The target was molybdenum cofactor guanylyltransferase from Alphaproteobacteria.

Target sequence: MAVKAVQNFGPVRSGALVGVVLAGGEGRRMGPGVPKPLRKLGGRSMVAHVVQRLRPQVMDLVVVANDPAPAYRALGVAVIADPPDVQRAAKREGRRLGPLAGILAGMEWSLARHPHAGWILSVPADVPFLPPDLTVRLCGHMHVPEPDVLMIRHGRRREPALAVWSVKLVGALRKAVLEEGVRKVEEFANRHDVAELVWPAGGSAFLNVNTPADLRGAAARLKFL

Starting minibinder sequence: NIFGYTREEMKEILKDEEKLKAYNVILNELRKEYLGEKTRVIYEDPEDLVNGFEEFFRAVEER

Folding the sequences together gives this model.
Amino acid sequence: MAVKAVQNFGPVRSGALVGVVLAGGEGRRMGPGVPKPLRKLGGRSMVAHVVQRLRPQVMDLVVVANDPAPAYRALGVAVIADPPDVQRAAKREGRRLGPLAGILAGMEWSLARHPHAGWILSVPADVPFLPPDLTVRLCGHMHVPEPDVLMIRHGRRREPALAVWSVKLVGALRKAVLEEGVRKVEEFANRHDVAELVWPAGGSAFLNVNTPADLRGAAARLKFL
Amino acid sequence: NIFGYTREEMKEILKDEEKLKAYNVILNELRKEYLGEKTRVIYEDPEDLVNGFEEFFRAVEER
């Protein structure tokens, strides 16, 4: 089968994913000014927290951001934008871009840079407390039966933009985003073989930081970490 | 009960990794067949898988 033909991933599979951090959206809930991924949490930007926790778990990492802010370049990782043709199509149609545009950009970047890597891991930029064993646990479930998409459920919370994606989906994803205007992750994913890993309830894993109140709560949690 | 076992008996059985994997597959096949559910849900904890079976049987009875 296609993924098995690409690589045989025993214990090293936790390092076989290309990470894609989705920093392209704007957080209206935090108001104007500093883009949400660049808002500070304990002296570091939220995106910096995500990069710091994800980088040791992946073979390479790219941040998708449409804002040319120097702070993204200072992260020490590759920075790309949503695909220009997708941006132009959305503008012509009066549509806002969703997370699928960034997932597509990261998938195309991964295919160009790592043509033998079969998978990407997308992560939103507003989840600063990623578990250190995230990719080890995800990779343990990518093989029998092999899904097209592996998502996480944490209690009642789903974060569809945090998922493992087979790069074989790139053509279908490009068509869905560019030609069909699909914005919702689940709308695209449900056309394919989706698995969902149940992550243990409780704790701060996958906590989204969306509002000023969330940011204050997250800052308080850093003192325990 | 689940396949003739109590909840606690099933949890003990599911400590065996191979049986945990097998029952994960069984639950997802049942959900697909009887509830039309396409997404596979993967349980690593015997407690969560037992809860999944109980939820499945309850859902089938409500139909």

All structures and outcomes here were computed predictions, and none was measured in an assay.

## Design 1: Y43L and E44Y

The Y43L/E44Y variant's predicted affinity was lower than that of the starting design, which remained the running best. In the binder's loop, Y43 had rested against target V198. E44 had formed a salt bridge with target R137, hydrogen-bonded to target H141 and touched target L197. The variant could not be placed reliably on the target. Losing the polar bonds or shrinking residue 43 may have mattered, but the two effects were not separable.

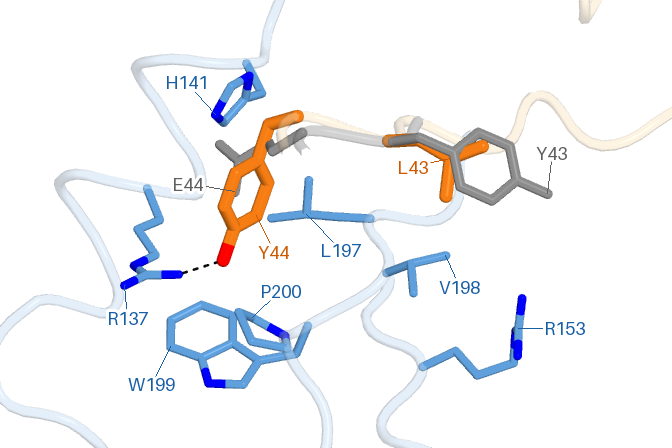
Y43L and E44Y near target R137, H141 and V198, with old side chains gray, new ones orange and target residues blue. Each close-up shows one of several predicted models, with close polar atoms joined by dashes; the text goes by what most predictions agree on, which may be fewer bonds.

## Design 2: R40Y

R40Y was evaluated alone, and the result was a predicted looser binder than the running best. Binder loop residue R40 had made a salt bridge with target D193 and a hydrogen bond to the backbone of target P145, while its own backbone paired with target V194 and E196. No dependable complex emerged with tyrosine, which suggested that this site needed arginine's positive charge and reach.

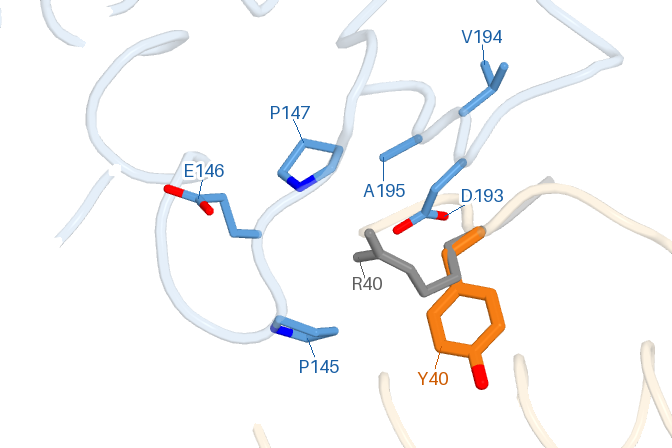
R40Y, overlaid on the earlier design's pose, beside target P145, D193 and A195.

## Design 3: T39K and G52A

Introducing T39K and G52A decreased predicted affinity and left the binding geometry uncertain. Binder T39 had lain against target V194 and A195, a nonpolar patch that may suit a charged lysine poorly. G52, in the binder's third helix, had no consistent target contact, although an indirect effect of alanine there could not be excluded.

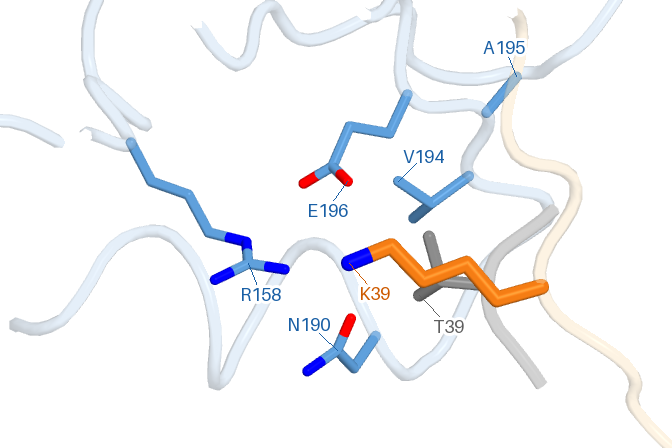
T39K beside target N190, V194 and A195.

## Design 4: T39I and I42F

Given T39I and I42F, binding was expected to improve, and both mutations were carried forward in the new running best. Binder I39 touched target V194 and A195 as threonine had, but without the polar hydroxyl. Binder F42 kept the backbone hydrogen bonds to target E196 and V198 and the contact with target H141, while trading target L197 for A195.

Nearby, binder E44 gained contact with target P200, and binder R40 lost its packing against target A195. A better nonpolar fit was a plausible cause, though this design alone could not assign it to either mutation.

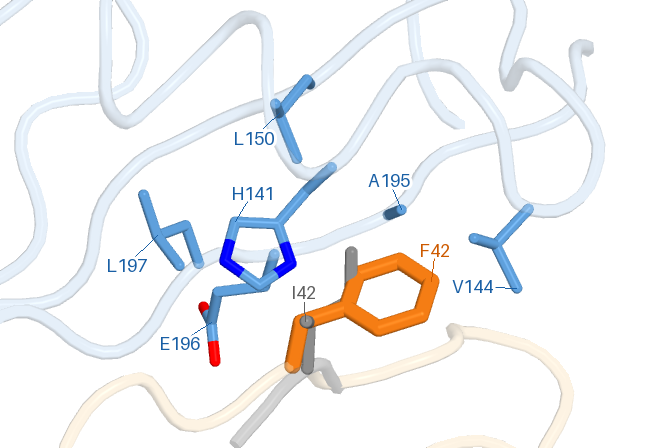
I42F among target H141, L150, A195 and L197.

## Design 5: K38E and E44P

The K38E/E44P mutant was classed by prediction as strongly affinity-reducing, with no trustworthy bound structure. Binder K38 had only grazed target N190, whereas E44 had engaged target R137, H141, L197 and P200. Proline removed glutamate's polar group and may have distorted the loop, but the charge reversal at position 38 could also have contributed.

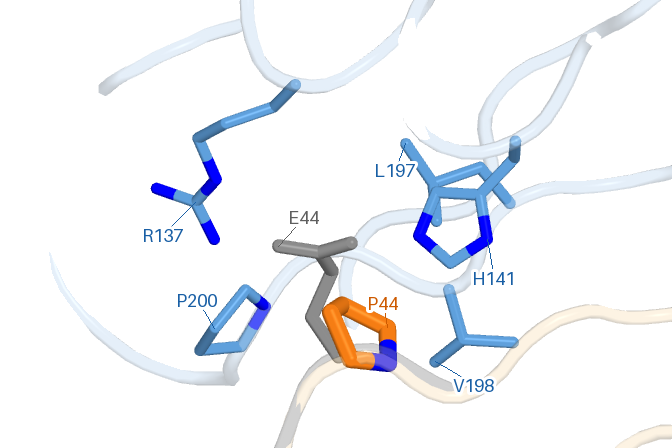
E44P, overlaid on the earlier design's pose, near target R137, H141 and P200.

## Design 6: R40L and D48F

For the R40L/D48F variant, the computed verdict was highly detrimental, and its position on the target was unresolved. Leucine could not replace the side-chain bonds from binder R40 to target D193 and P145. D48, in the binder's third helix, had scarcely reached target V198. Losing arginine seemed the likelier cause, in line with R40Y.

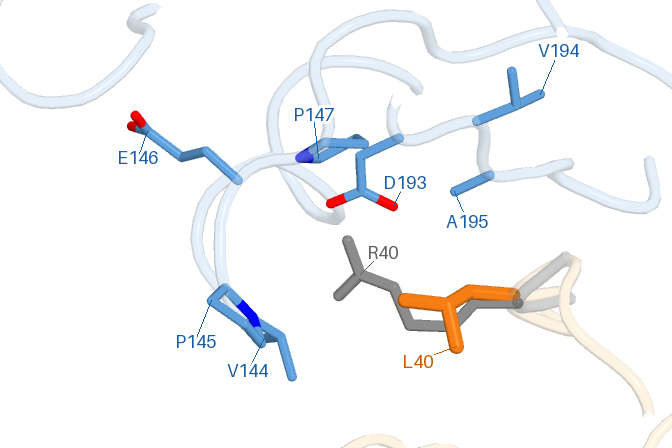
R40L, superimposed on the earlier design's pose, near target P145 and D193.

## Design 7: E44F and D48F

The E44F/D48F variant's modelled affinity seemed about the same as that of the running best, and neither mutation was kept. Binder F44 gave up the salt bridge and hydrogen bond but lay against target R137, H141, L197, W199 and P200. Binder F48 reached target P200, and binder I39 added contact with target E196. The added packing may have offset the lost polar bonds, implying that position 44 did not require a charge.

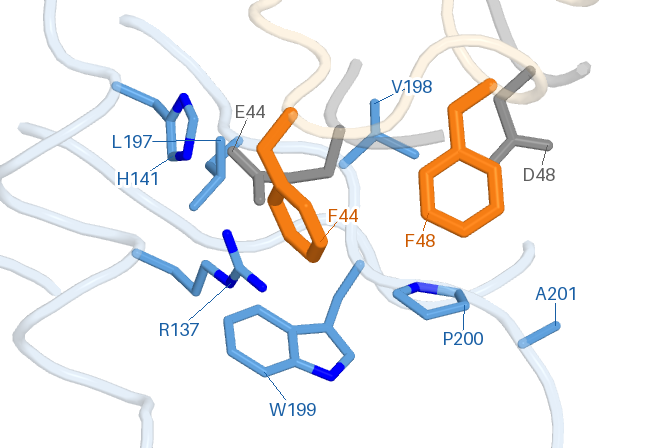
E44F and D48F near target R137, H141, W199 and P200.

## Design 8: I39L and R40W

I39L and R40W were evaluated together, and the resulting binder was predicted to be far looser than the running best, with no reliable placement. Leucine kept binder position 39 nonpolar but changed the shape offered to target V194 and A195. The bulky, neutral tryptophan could not form a salt bridge with target D193, which was probably the greater loss.

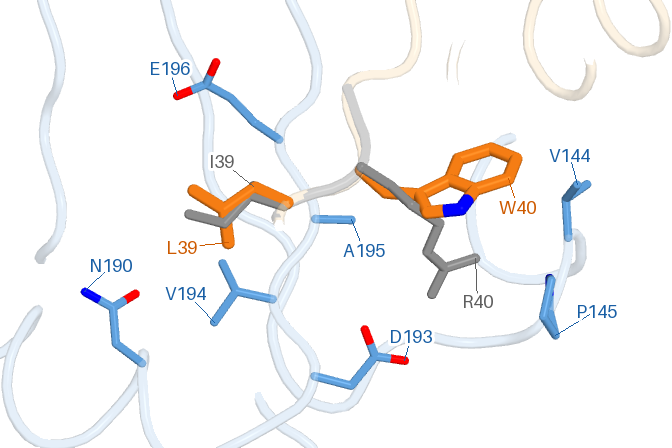
I39L and R40W, overlaid on the earlier design's pose, near target P145, D193 and V194.

## Design 9: K38M and D45H

Introducing K38M and D45H sharply decreased predicted affinity, and no convincing complex was obtained. Both binder loop residues had been peripheral, with K38 brushing target N190 and D45 brushing target P200. These faint contacts did not explain so large a loss.

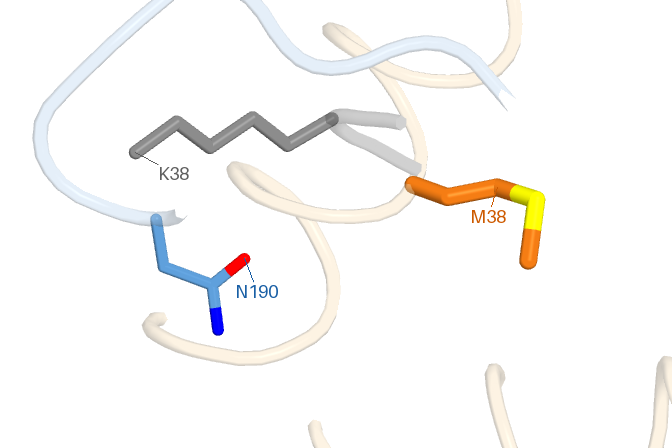
K38M, superimposed on the earlier design's pose, beside target N190.

## Design 10: R40Y and F42L

Given R40Y and F42L, binding was expected to be greatly diminished, and the bound arrangement was uncertain. The binder lost the arginine that had bonded to target D193 and P145, along with the ring that had contacted target H141 and A195. R40Y had already been unfavorable alone in the starting design, so leucine's share of the loss was unknown.

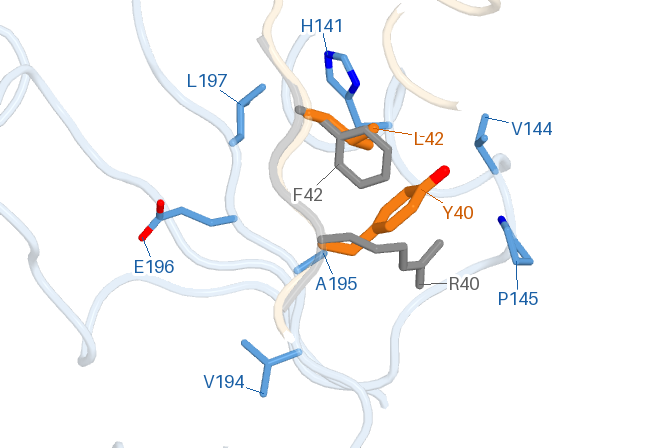
R40Y and F42L, overlaid on the earlier design's pose, near target H141, P145 and A195.

## Design 11: R40W and V41H

The R40W/V41H mutant was predicted to be strongly affinity-reducing and had no well-defined binding mode. Binder V41 had made only glancing contact with target R153, E196 and V198. Removing binder R40's salt bridge was again a plausible cause, although histidine might also have disturbed the neighboring backbone pairing, since valine favors an extended chain.

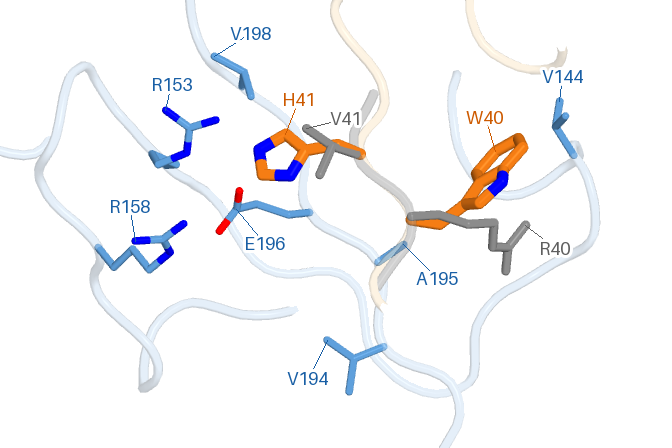
R40W and V41H, superimposed on the earlier design's pose, near target R153, V194 and E196.

## Design 12: F42W and Y43F

For F42W with Y43F, the computed verdict was highly detrimental, and no credible pose was found. Tryptophan may have been too large for the space binder F42 occupied between target H141 and A195. Binder Y43, which had leaned on target V198, lost only its hydroxyl, but that mutation was not tested separately.

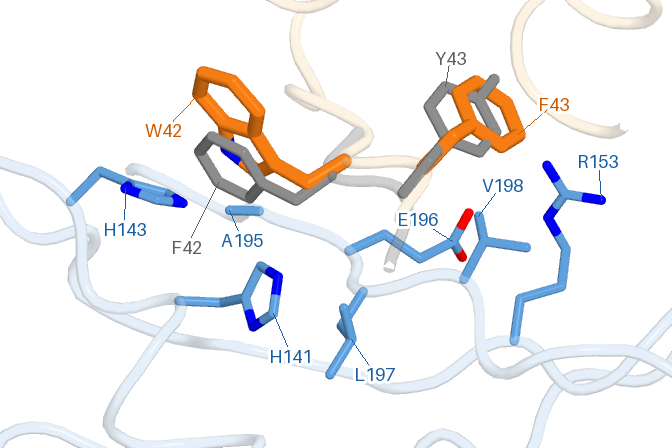
F42W and Y43F near target H141, A195 and V198.

## Design 13: K21G and I39K

The K21G/I39K variant's predicted affinity was far lower than that of the running best, and its contacts could not be established. K21, in the binder's second helix, had just skimmed target G140, and glycine could have loosened that helix. I39K put a charge where the binder had met target V194 and A195. Both designs with lysine at position 39 fared poorly, though each carried a second mutation.

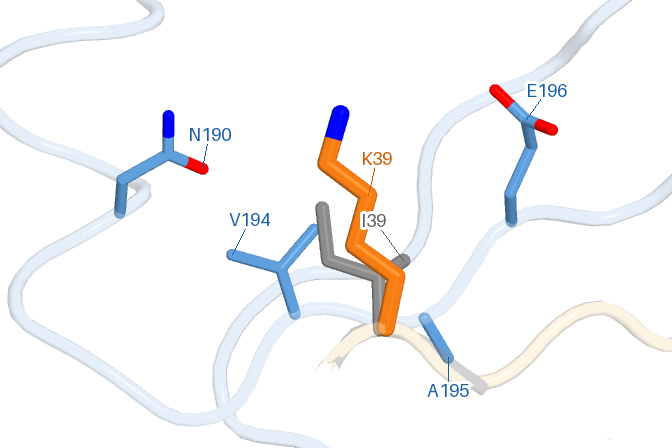
I39K, overlaid on the earlier design's pose, beside target V194 and A195.

## Design 14: E44I

E44I was evaluated alone, and the result was a predicted far tighter binder, which became the running best. Binder I44 packed against target R137, H141, L197, W199 and P200, with W199 a new partner relative to glutamate. Elsewhere, binder I39 lost contact with target V194.

Nonpolar packing here apparently outweighed glutamate's salt bridge and hydrogen bond. Hydrophobicity alone seemed insufficient, because phenylalanine, accompanied by D48F, had reached the same five residues without a gain. Isoleucine's compact, beta-branched shape may have better suited the surface or the local backbone.

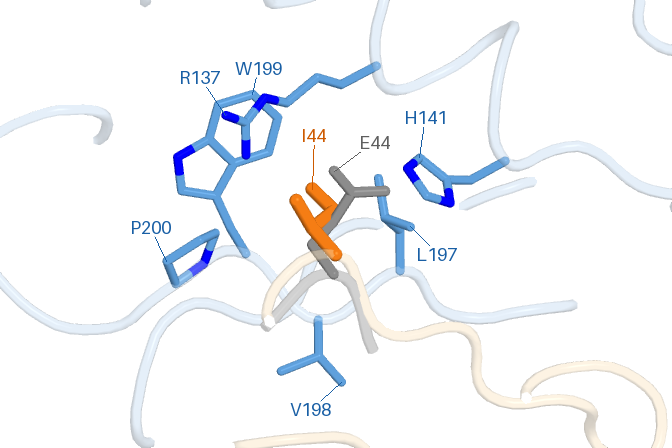
E44I among target R137, H141, L197, W199 and P200.

## Design 15: K21N and N24G

Introducing K21N and N24G into the binder's second helix increased predicted affinity, and both joined the running best. In the E44I design, binder K21 had rested against target H143. Asparagine kept that contact and added a hydrogen bond, a natural interaction between an amide and histidine. Binder position 24 had no persistent target contact before or after.

Binder Y43 also gained a backbone hydrogen bond to target H141, while binder I39 and D48 gained packing against target A195 and V198, respectively. The binder may have settled more closely overall, but neither mutation could be credited alone.

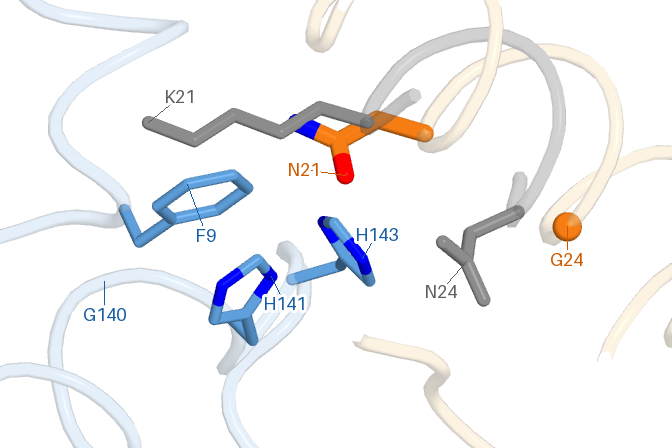
K21N and N24G near target F9, G140, H141 and H143.

## Design 16: F42I

Given F42I, a return to the starting residue, binding was expected to be greatly diminished, so F42 was retained. In the running best, binder F42 had contacted target H141, M142, H143, P147, L150, A195 and L197. Isoleucine preserved the backbone hydrogen bonds but packed against only H141 and L197.

Binder N21 also lost packing against target H143, binder Y43 its hydrogen bond to target H141, and binder I44 its contact with target L197. New contacts from binder R40 to target V194 and A195 did not compensate. This single mutation suggested that the ring both filled a pocket and helped seat its neighbors.

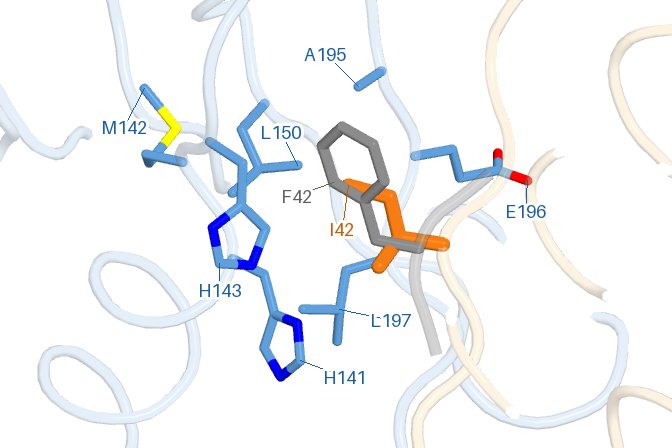
F42I among target H141, M142, H143, L150, A195 and L197.

## What the predictions favored

The best overall was design 15, which carried K21N, N24G, T39I, I42F and E44I. It was predicted to bind far better than the starting design, with a confidently modelled interface.

Final sequence: NIFGYTREEMKEILKDEEKLNAYGVILNELRKEYLGEKIRVFYIDPEDLVNGFEEFFRAVEER

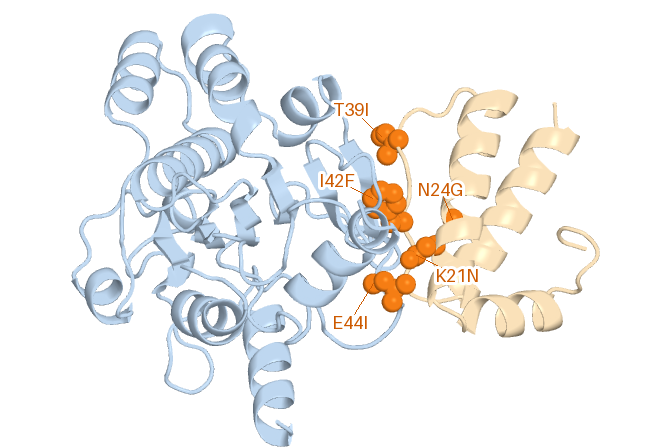
The final complex, with the target pale blue, the binder pale orange and side chains that differ from the start as orange spheres.

The predictions favored a binder loop whose backbone paired with target E196 and V198 and which presented three main side chains. These were arginine at 40 for target D193 and P145, phenylalanine at 42 for the pocket around target H141, L150 and A195, and isoleucine at 44 for the patch around target L197, W199 and P200. Each preference had support from a single mutation. Less firmly, they favored a nonpolar binder residue at 39, tyrosine at 43 against target V198, and asparagine at 21 for target H143, together with glycine at binder position 24.

The predictions argued against replacing binder R40 with leucine or an aromatic residue, and against shrinking F42. Other binder mutations to avoid were seen only in pairs, so their individual effects remained uncertain: lysine at 39, tryptophan at 42, proline or tyrosine at 44, and the substitutions tried at 38, 41, 43 and 45.